Fitting a helical minibinder to a TfoX/Sxy family protein

The surface covered by the binder in this study belonged to a TfoX/Sxy family protein from a Thermoleophilia bacterium. It combined exposed hydrophobic side chains, a border of charged residues, and helix ends whose backbone groups were open to hydrogen bonding. All structures were computed, and every change in binding was a model's estimate rather than a measurement.

Target sequence: MSPGTGAPEGMRNIGPTTAKWLTEVGIDSPERLRRVGAAEAYRMIKAWRPWDVTLILLWALEGAINDIDWIDVSPERRLELRREVDEVEPD

Starting binder, 71 residues: SEEEIARVMLEGMGEDVKKLYPKLSPEKQKELEELVKKYAEKLSKVKSLAEFFRVIREFGRELQEIIPDLL

In silico complex, binder last:
Amino acid sequence: MSPGTGAPEGMRNIGPTTAKWLTEVGIDSPERLRRVGAAEAYRMIKAWRPWDVTLILLWALEGAINDIDWIDVSPERRLELRREVDEVEPD
Amino acid sequence: SEEEIARVMLEGMGEDVKKLYPKLSPEKQKELEELVKKYAEKLSKVKSLAEFFRVIREFGRELQEIIPDLL
Repeated sequence: MSPGTGAPEGMRNIGPTTAKWLTEVGIDSPERLRRVGAAEAYRMIKAWRPWDVTLILLWALEGAINDIDWIDVSPERRLELRREVDEVEPD
Repeated sequence: SEEEIARVMLEGMGEDVKKLYPKLSPEKQKELEELVKKYAEKLSKVKSLAEFFRVIREFGRELQEIIPDLL
């Protein structure tokens, strides 16, 4: 069994645009997204697209991993994620 | 602290609105302007951090209706 060997488009919060961006950086399955984590996936996409990337993307990735709506990512978790992504600047 | 969390959330929301606004159609830009004004009013009246977070969640819900094509 290989759960999530399909396109990332099947994940909660992940629409066509985000699925395309994930695929471009090599995250082409839900299992890969879970292994990489929301913060690193966000950093990888932001390195490519610094003008286009919002914090909503970060919440969407976290929610997708945990199968909750991005709106429901807790305030505490948002601060943790924000601090994690602010510690690594894109090139 | 919860006050720090609240400030970081509000700052992040402001950053996102600034990035999203120029990508929207004029009609959606008007909707976003009205939404921001509505929630600035609501936030000025909150009296607790619990109420603040509830209002922010409501804003996110309505924002999602304006921007689904950008996700």

The binder engaged the target mainly through its first and third helices. On helix 1, I5, V8 and M9 lay against the target helix running through P75 and L79, while D16, K19, L20 and K23 met the target stretch from D52 to I56. Helix 3 covered target W70, I71, D72 and P75. The binder's last residue, L71, reached target G15, T18 and I56. Each candidate was made by swapping residues in the best design so far and was judged against it.

The first candidate combined L20->E, F53->W and Q64->K, and was predicted to be strongly deleterious. Binder L20 had rested on target T54, F53 on target P75, and Q64 on target W70 and I71. The candidate could not be placed reliably, so its contacts were unknown. Two new charges and a larger ring may have spoiled the packing, but their effects could not be separated.

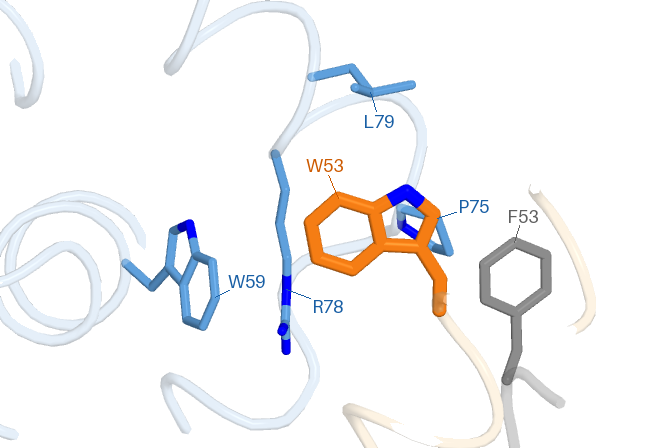
Binder F53->W with target W59, P75, R78 and L79, showing the old side chain in gray, the new one in orange and target residues in blue. In every panel, a dashed line is a polar contact in that particular model; the text goes by what most predictions agree on, which may be fewer bonds.

The swaps V8->E, D16->A and G60->Y were also predicted to be strongly deleterious, and gave no trustworthy complex. Binder D16 had hydrogen bonded to the backbone of target L55 and I56, at the start of a helix, where a carboxylate suits the exposed amide groups. Alanine's side chain cannot do this. Charging the contact with target L79 and adding a tyrosine beside target W70 and I71 may also have contributed.

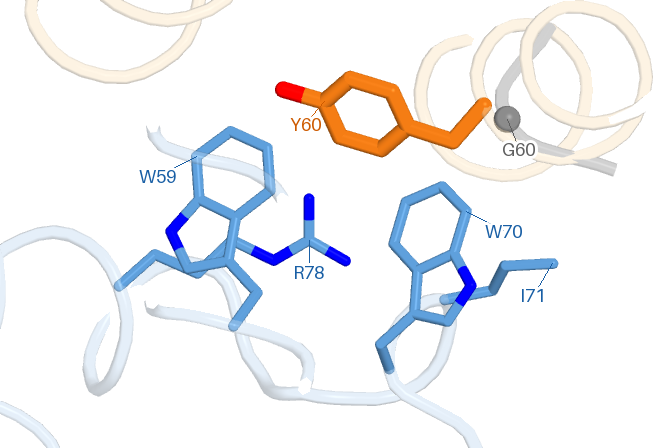
Binder G60->Y with target W59, W70, I71 and R78.

Pairing R61->K with L71->R was predicted to be deleterious. Lysine kept the contact with target I71. The terminal arginine, however, only grazed the target, losing leucine's packing on target I56 and the backbone hydrogen bonds to target G15 and T18. Although binder L70 now touched target I56, the loosened terminus seemed the likelier cause.

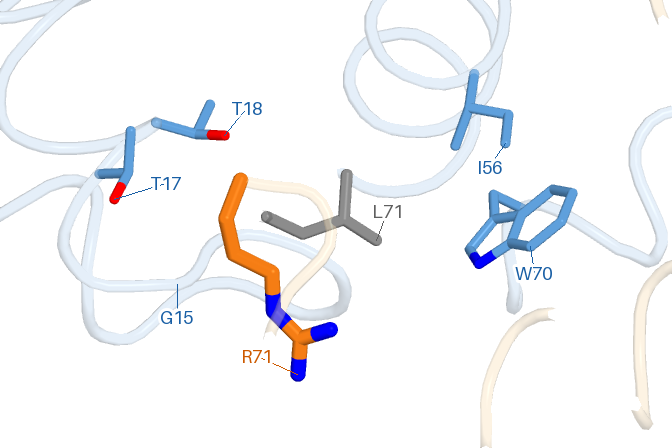
Binder L71->R with target G15, T17, T18, I56 and W70.

For R61->Y and Q64->P, both in helix 3, the prediction was strongly deleterious. Both original residues had lain against target I71, and binder Q64 also against target W70. No dependable arrangement emerged. Proline lacks the amide hydrogen that a helix needs, so distortion of helix 3 was a plausible explanation, though the tyrosine could not be excluded.

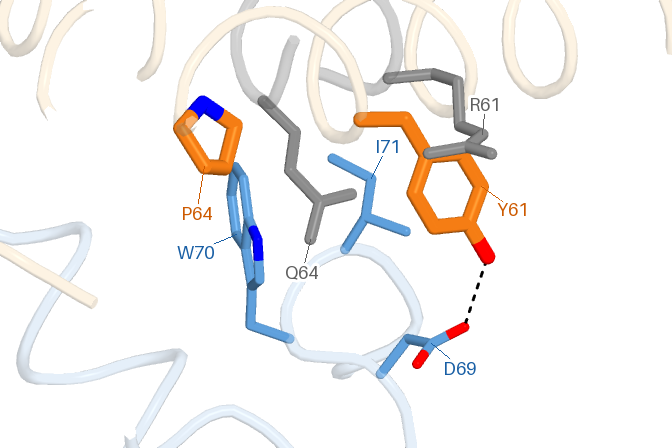
Binder R61->Y and Q64->P with target D69, W70 and I71.

A candidate carrying V8->E and D16->R was predicted to be deleterious. The binder shifted, and its E8 lay against target L55 and formed a salt bridge with target R82. Binder R16 merely brushed target T17, giving up aspartate's hydrogen bonds, while binder I5 left target P75 and E76 and met R78. The new contacts apparently did not repay those lost.

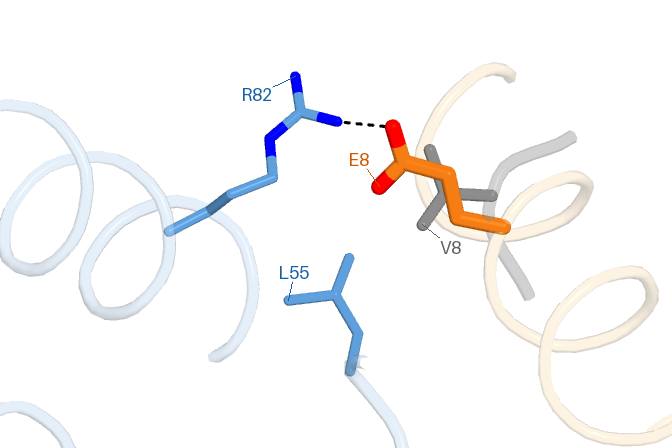
Binder V8->E with target L55 and R82, the old binder laid onto the new pose.

Together, M13->A, G60->H and Q64->S were predicted to be deleterious. Binder H60 packed against target W70 and I71, which glycine had scarcely reached, and hydrogen bonded to target R78. The short S64, however, largely withdrew from the same hydrophobic pair. Position 13 had no steady target contact before or after, so the cost may have come from shortening Q64 or from altered packing within the binder.

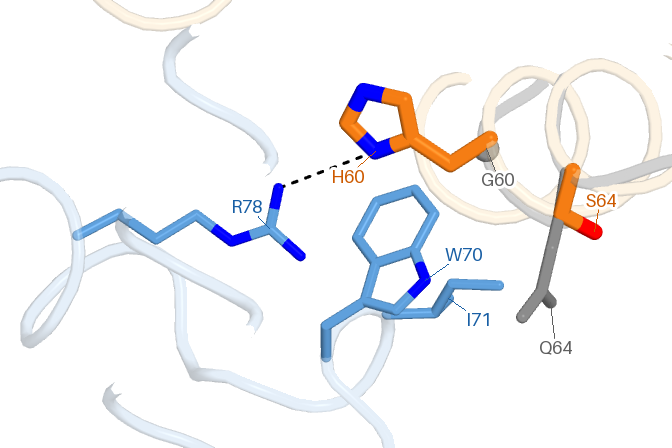
Binder G60->H and Q64->S with target W70, I71 and R78.

The combination of E4->R and G60->E was predicted to be beneficial. Binder E60 laid its side chain against target W70 and I71 and formed a salt bridge with target R78, matching both the nonpolar and charged parts of the site. Binder V8 and D69 gained backbone hydrogen bonds to target R82 and T17, respectively. At position 4, a salt bridge with target R83 gave way to neighboring like charges. This made E60 the more plausible contributor, although it was not tested alone. Both swaps were carried forward.

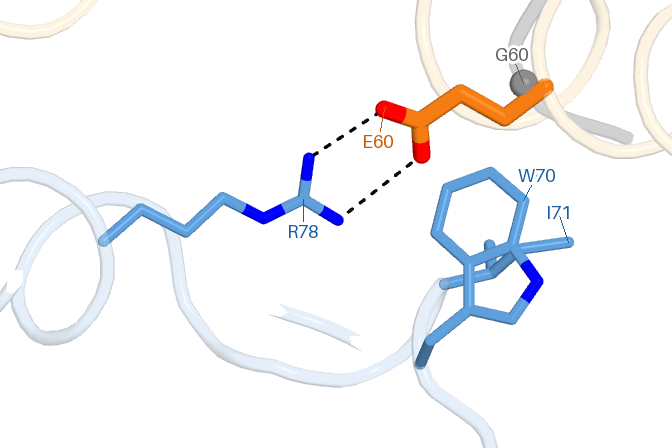
Binder G60->E with target W70, I71 and R78.

On this new background, I5->T with E60->R was predicted to be strongly deleterious. The binder found no convincing position. Arginine replaced the acidic partner of target R78 with a positive charge, probably creating repulsion, while threonine offered less hydrophobic surface where isoleucine had covered target P75 and E76.

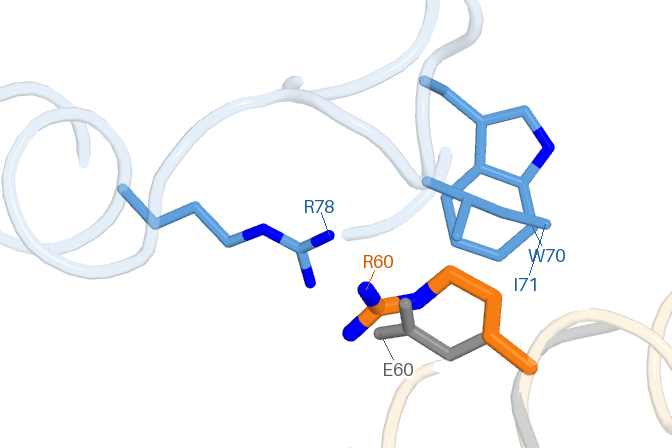
Binder E60->R with target W70, I71 and R78, the variant laid onto the earlier design's pose.

At the binder's end, L70->V and L71->P were predicted to be strongly deleterious as well. In the best design so far, L70 had lightly touched target T17 and L71 had rested on target I56. The new complex was too uncertain to interpret. Valine's branching and proline's ring both restrict the backbone, and may have kept the terminus from fitting the target.

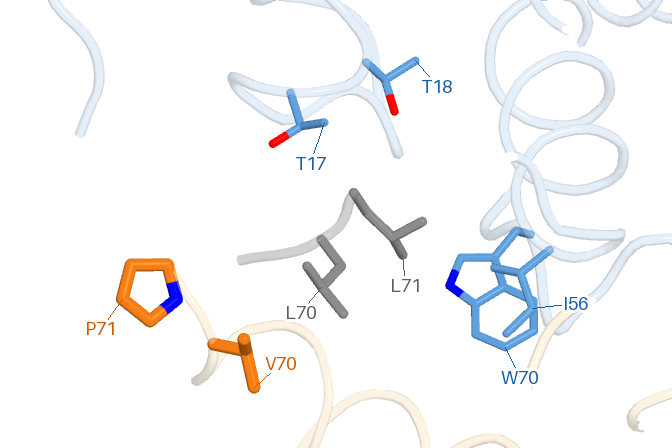
Binder L71->P and L70->V with target T17, T18, I56 and W70.

Introducing D16->Y and R57->M had a deleterious predicted effect. Tyrosine packed against target L55 and I56 and hydrogen bonded to target W59, but lost aspartate's bonds to the target backbone. Methionine touched target I71 and P75 but could not keep the salt bridge with target D72. Despite gains elsewhere, including a salt bridge from binder E11 to target R82, the exchange suggested that extra packing was a poor substitute for these polar contacts.

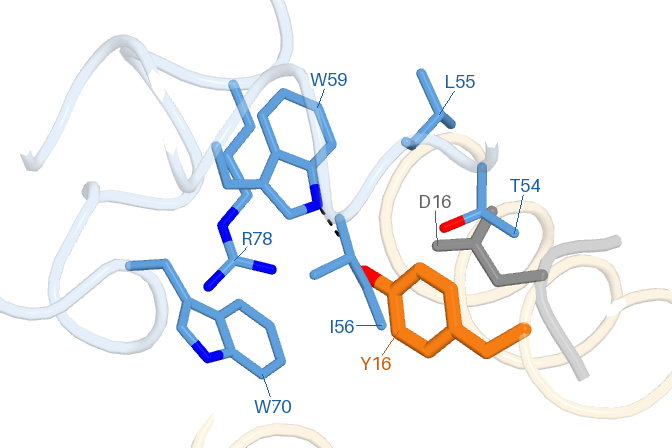
Binder D16->Y with target T54, L55, I56, W59, W70 and R78.

The set V8->W, G12->M and L71->Q was predicted to be strongly deleterious, and left the binder's placement unresolved. Binder V8 had fitted against target L79 and R82, with G12 just reaching target L55 and R82. Enlarging both may have crowded this face of helix 1, while glutamine made the residue beside target I56 polar.

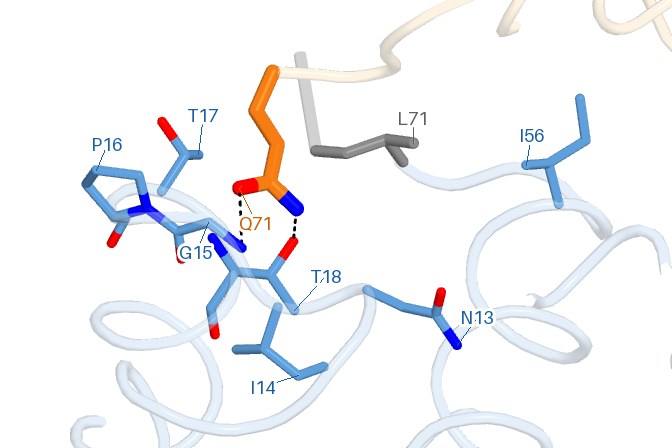
Binder L71->Q with target N13, I14, G15, P16, T17, T18 and I56.

When L71->Q was paired instead with I5->N, the result was predicted to be deleterious. Binder Q71 made a backbone hydrogen bond with target G15 but left target I56. Binder N5 touched target L79 in place of P75 and E76, and binder V8 lost its own contact with L79. Both swaps replaced hydrophobic side chains with amides, which probably suited these patches less well.

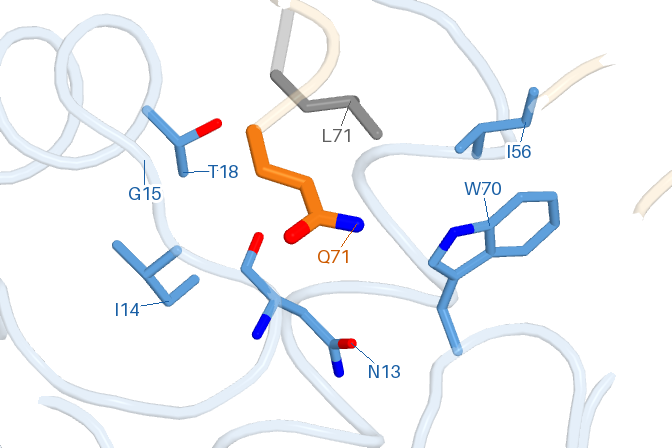
Binder L71->Q with target N13, I14, G15, T18, I56 and W70.

A candidate with E41->D, P68->K and L71->I was predicted to be beneficial. Neither position 41, in helix 2, nor position 68 had a steady target contact before or after. The terminal residue exchanged packing on target I56 for a backbone hydrogen bond with target T17, while binder D69 lost its bond to that threonine. These contacts did not explain the gain, although removing proline may have eased the end of helix 3. All three swaps were kept.

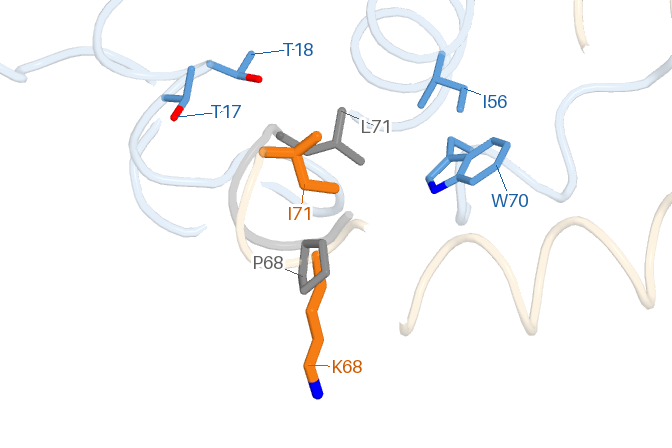
Binder L71->I and P68->K with target T17, T18, I56 and W70.

The prediction for R57->Q, E60->D and L70->F was strongly deleterious, with no reliable model of the complex. Binder R57 and E60 had formed salt bridges with target D72 and R78, respectively. Glutamine removed one charge, and the shorter aspartate may have left the other out of reach. Phenylalanine also added bulk near target T17.

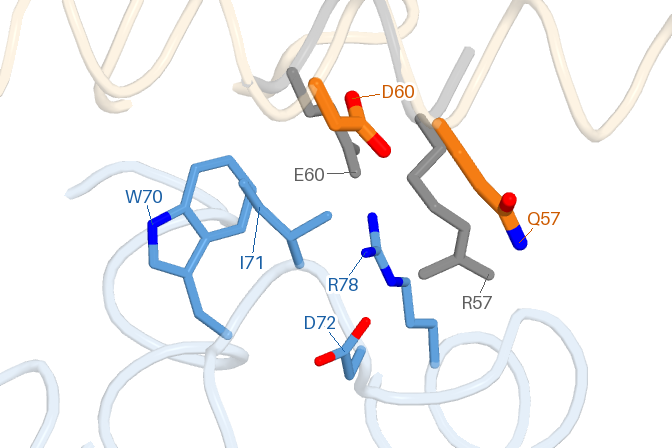
Binder E60->D and R57->Q with target W70, I71, D72 and R78, the variant laid onto the earlier design's pose.

The binder swaps I56->M and I71->F were predicted to be beneficial. Where isoleucine had bonded only to target T17, F71 made backbone hydrogen bonds with target G15, T17 and T18 and packed against target I56 and L57. Binder M13 and D16 also gained packing on target I56, and binder Q64 hydrogen bonded to target W70. The larger ring plausibly seated the terminus better. Binder position 56 had no steady target contact in either form, but might have helped indirectly. This became the best design so far.

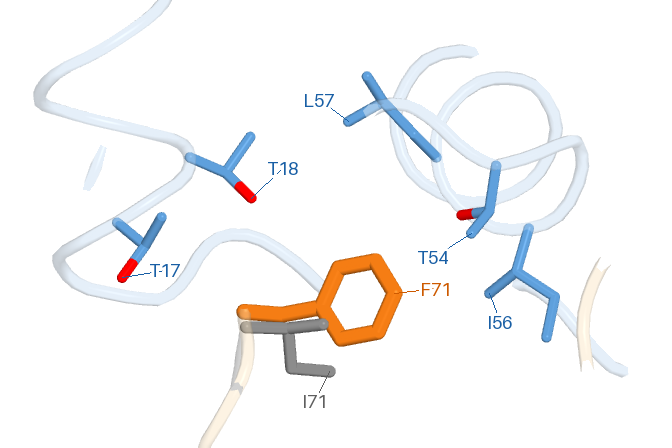
Binder I71->F with target T17, T18, T54, I56 and L57.

Combining R4->E, Q64->N and F71->L was predicted to be deleterious. Binder E4 recovered its salt bridge with target R83, and N64 retained a hydrogen bond to target W70. Leucine preserved the terminal backbone bonds but lost the packing on target I56 and L57, which suggested that the ring mattered beyond those bonds.

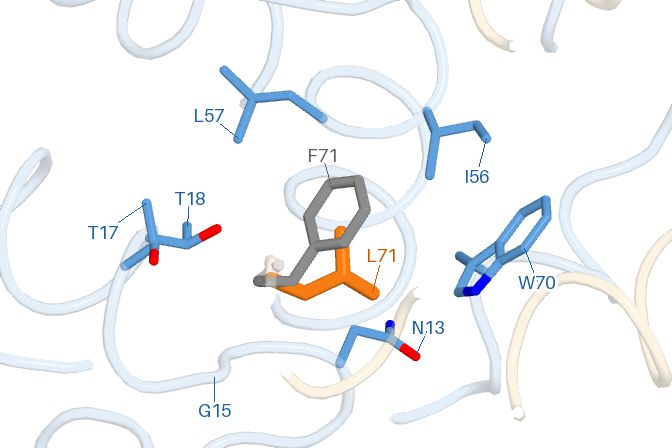
Binder F71->L with target N13, G15, T17, T18, I56, L57 and W70.

The pair E60->G and F71->L was likewise predicted to be deleterious. Glycine gave up the salt bridge with target R78 and most of the contact with target W70 and I71. Leucine again kept the backbone bonds without covering target I56 and L57, and binder M13 also left target I56. Either swap could have contributed.

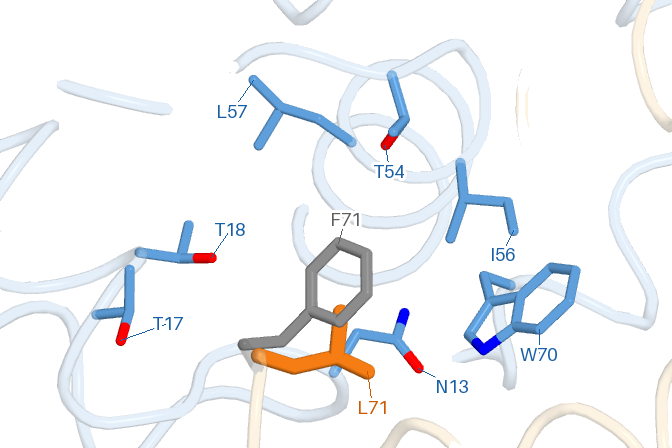
Binder F71->L with target N13, T17, T18, T54, I56, L57 and W70.

With I5->E and L63->F, the predicted effect was deleterious. Binder E5 still touched target L79 but no longer P75 or E76, perhaps because it was repelled by the latter. Binder F63 packed against target I56, which leucine had only skimmed, yet binder F71 lost target L57. The two rings may have competed for space.

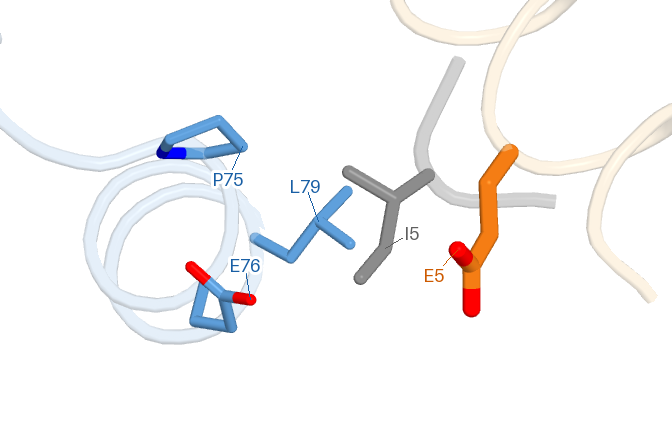
Binder I5->E with target P75, E76 and L79.

The best design overall was therefore the candidate that introduced I56->M and I71->F. It differed from the start by E4->R, E41->D, I56->M, G60->E, P68->K and L71->F. Together these swaps were predicted to be strongly beneficial, and the interface was modelled with confidence.

Final binder: SEERIARVMLEGMGEDVKKLYPKLSPEKQKELEELVKKYADKLSKVKSLAEFFRVMREFERELQEIIKDLF

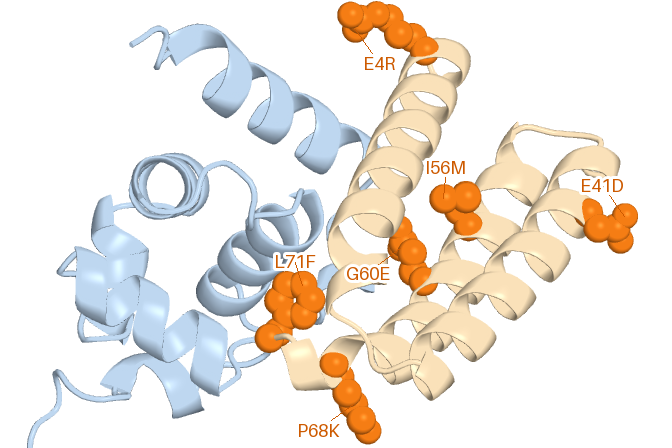
The final complex, with the target in pale blue, the binder in pale orange and side chains that differ from the start as orange spheres.

On helix 1, the predictions favored hydrophobic residues like I5, V8 and M9 against the target helix from P75 to R82. They also favored aspartate at binder position 16 to bond with the backbone of target L55 and I56, with binder K19, L20 and K23 retained along the adjoining target loop. On helix 3, they favored complementary charges, binder R57 for target D72 and binder E60 for target R78, with binder F53, R61 and Q64 covering target P75, I71 and W70. At the terminus, they favored a backbone able to bond with target G15, T17 and T18, and a phenylalanine spanning target I56 and L57.

Candidates fared worse in the predictions when they carried a polar residue at binder position 5, any tested replacement for D16, bulk at positions 8 and 12, arginine or aspartate at 60, proline at 64 or 71, or a polar terminal side chain. Because the swaps always came in groups, each of these preferences remained an inference about the individual position.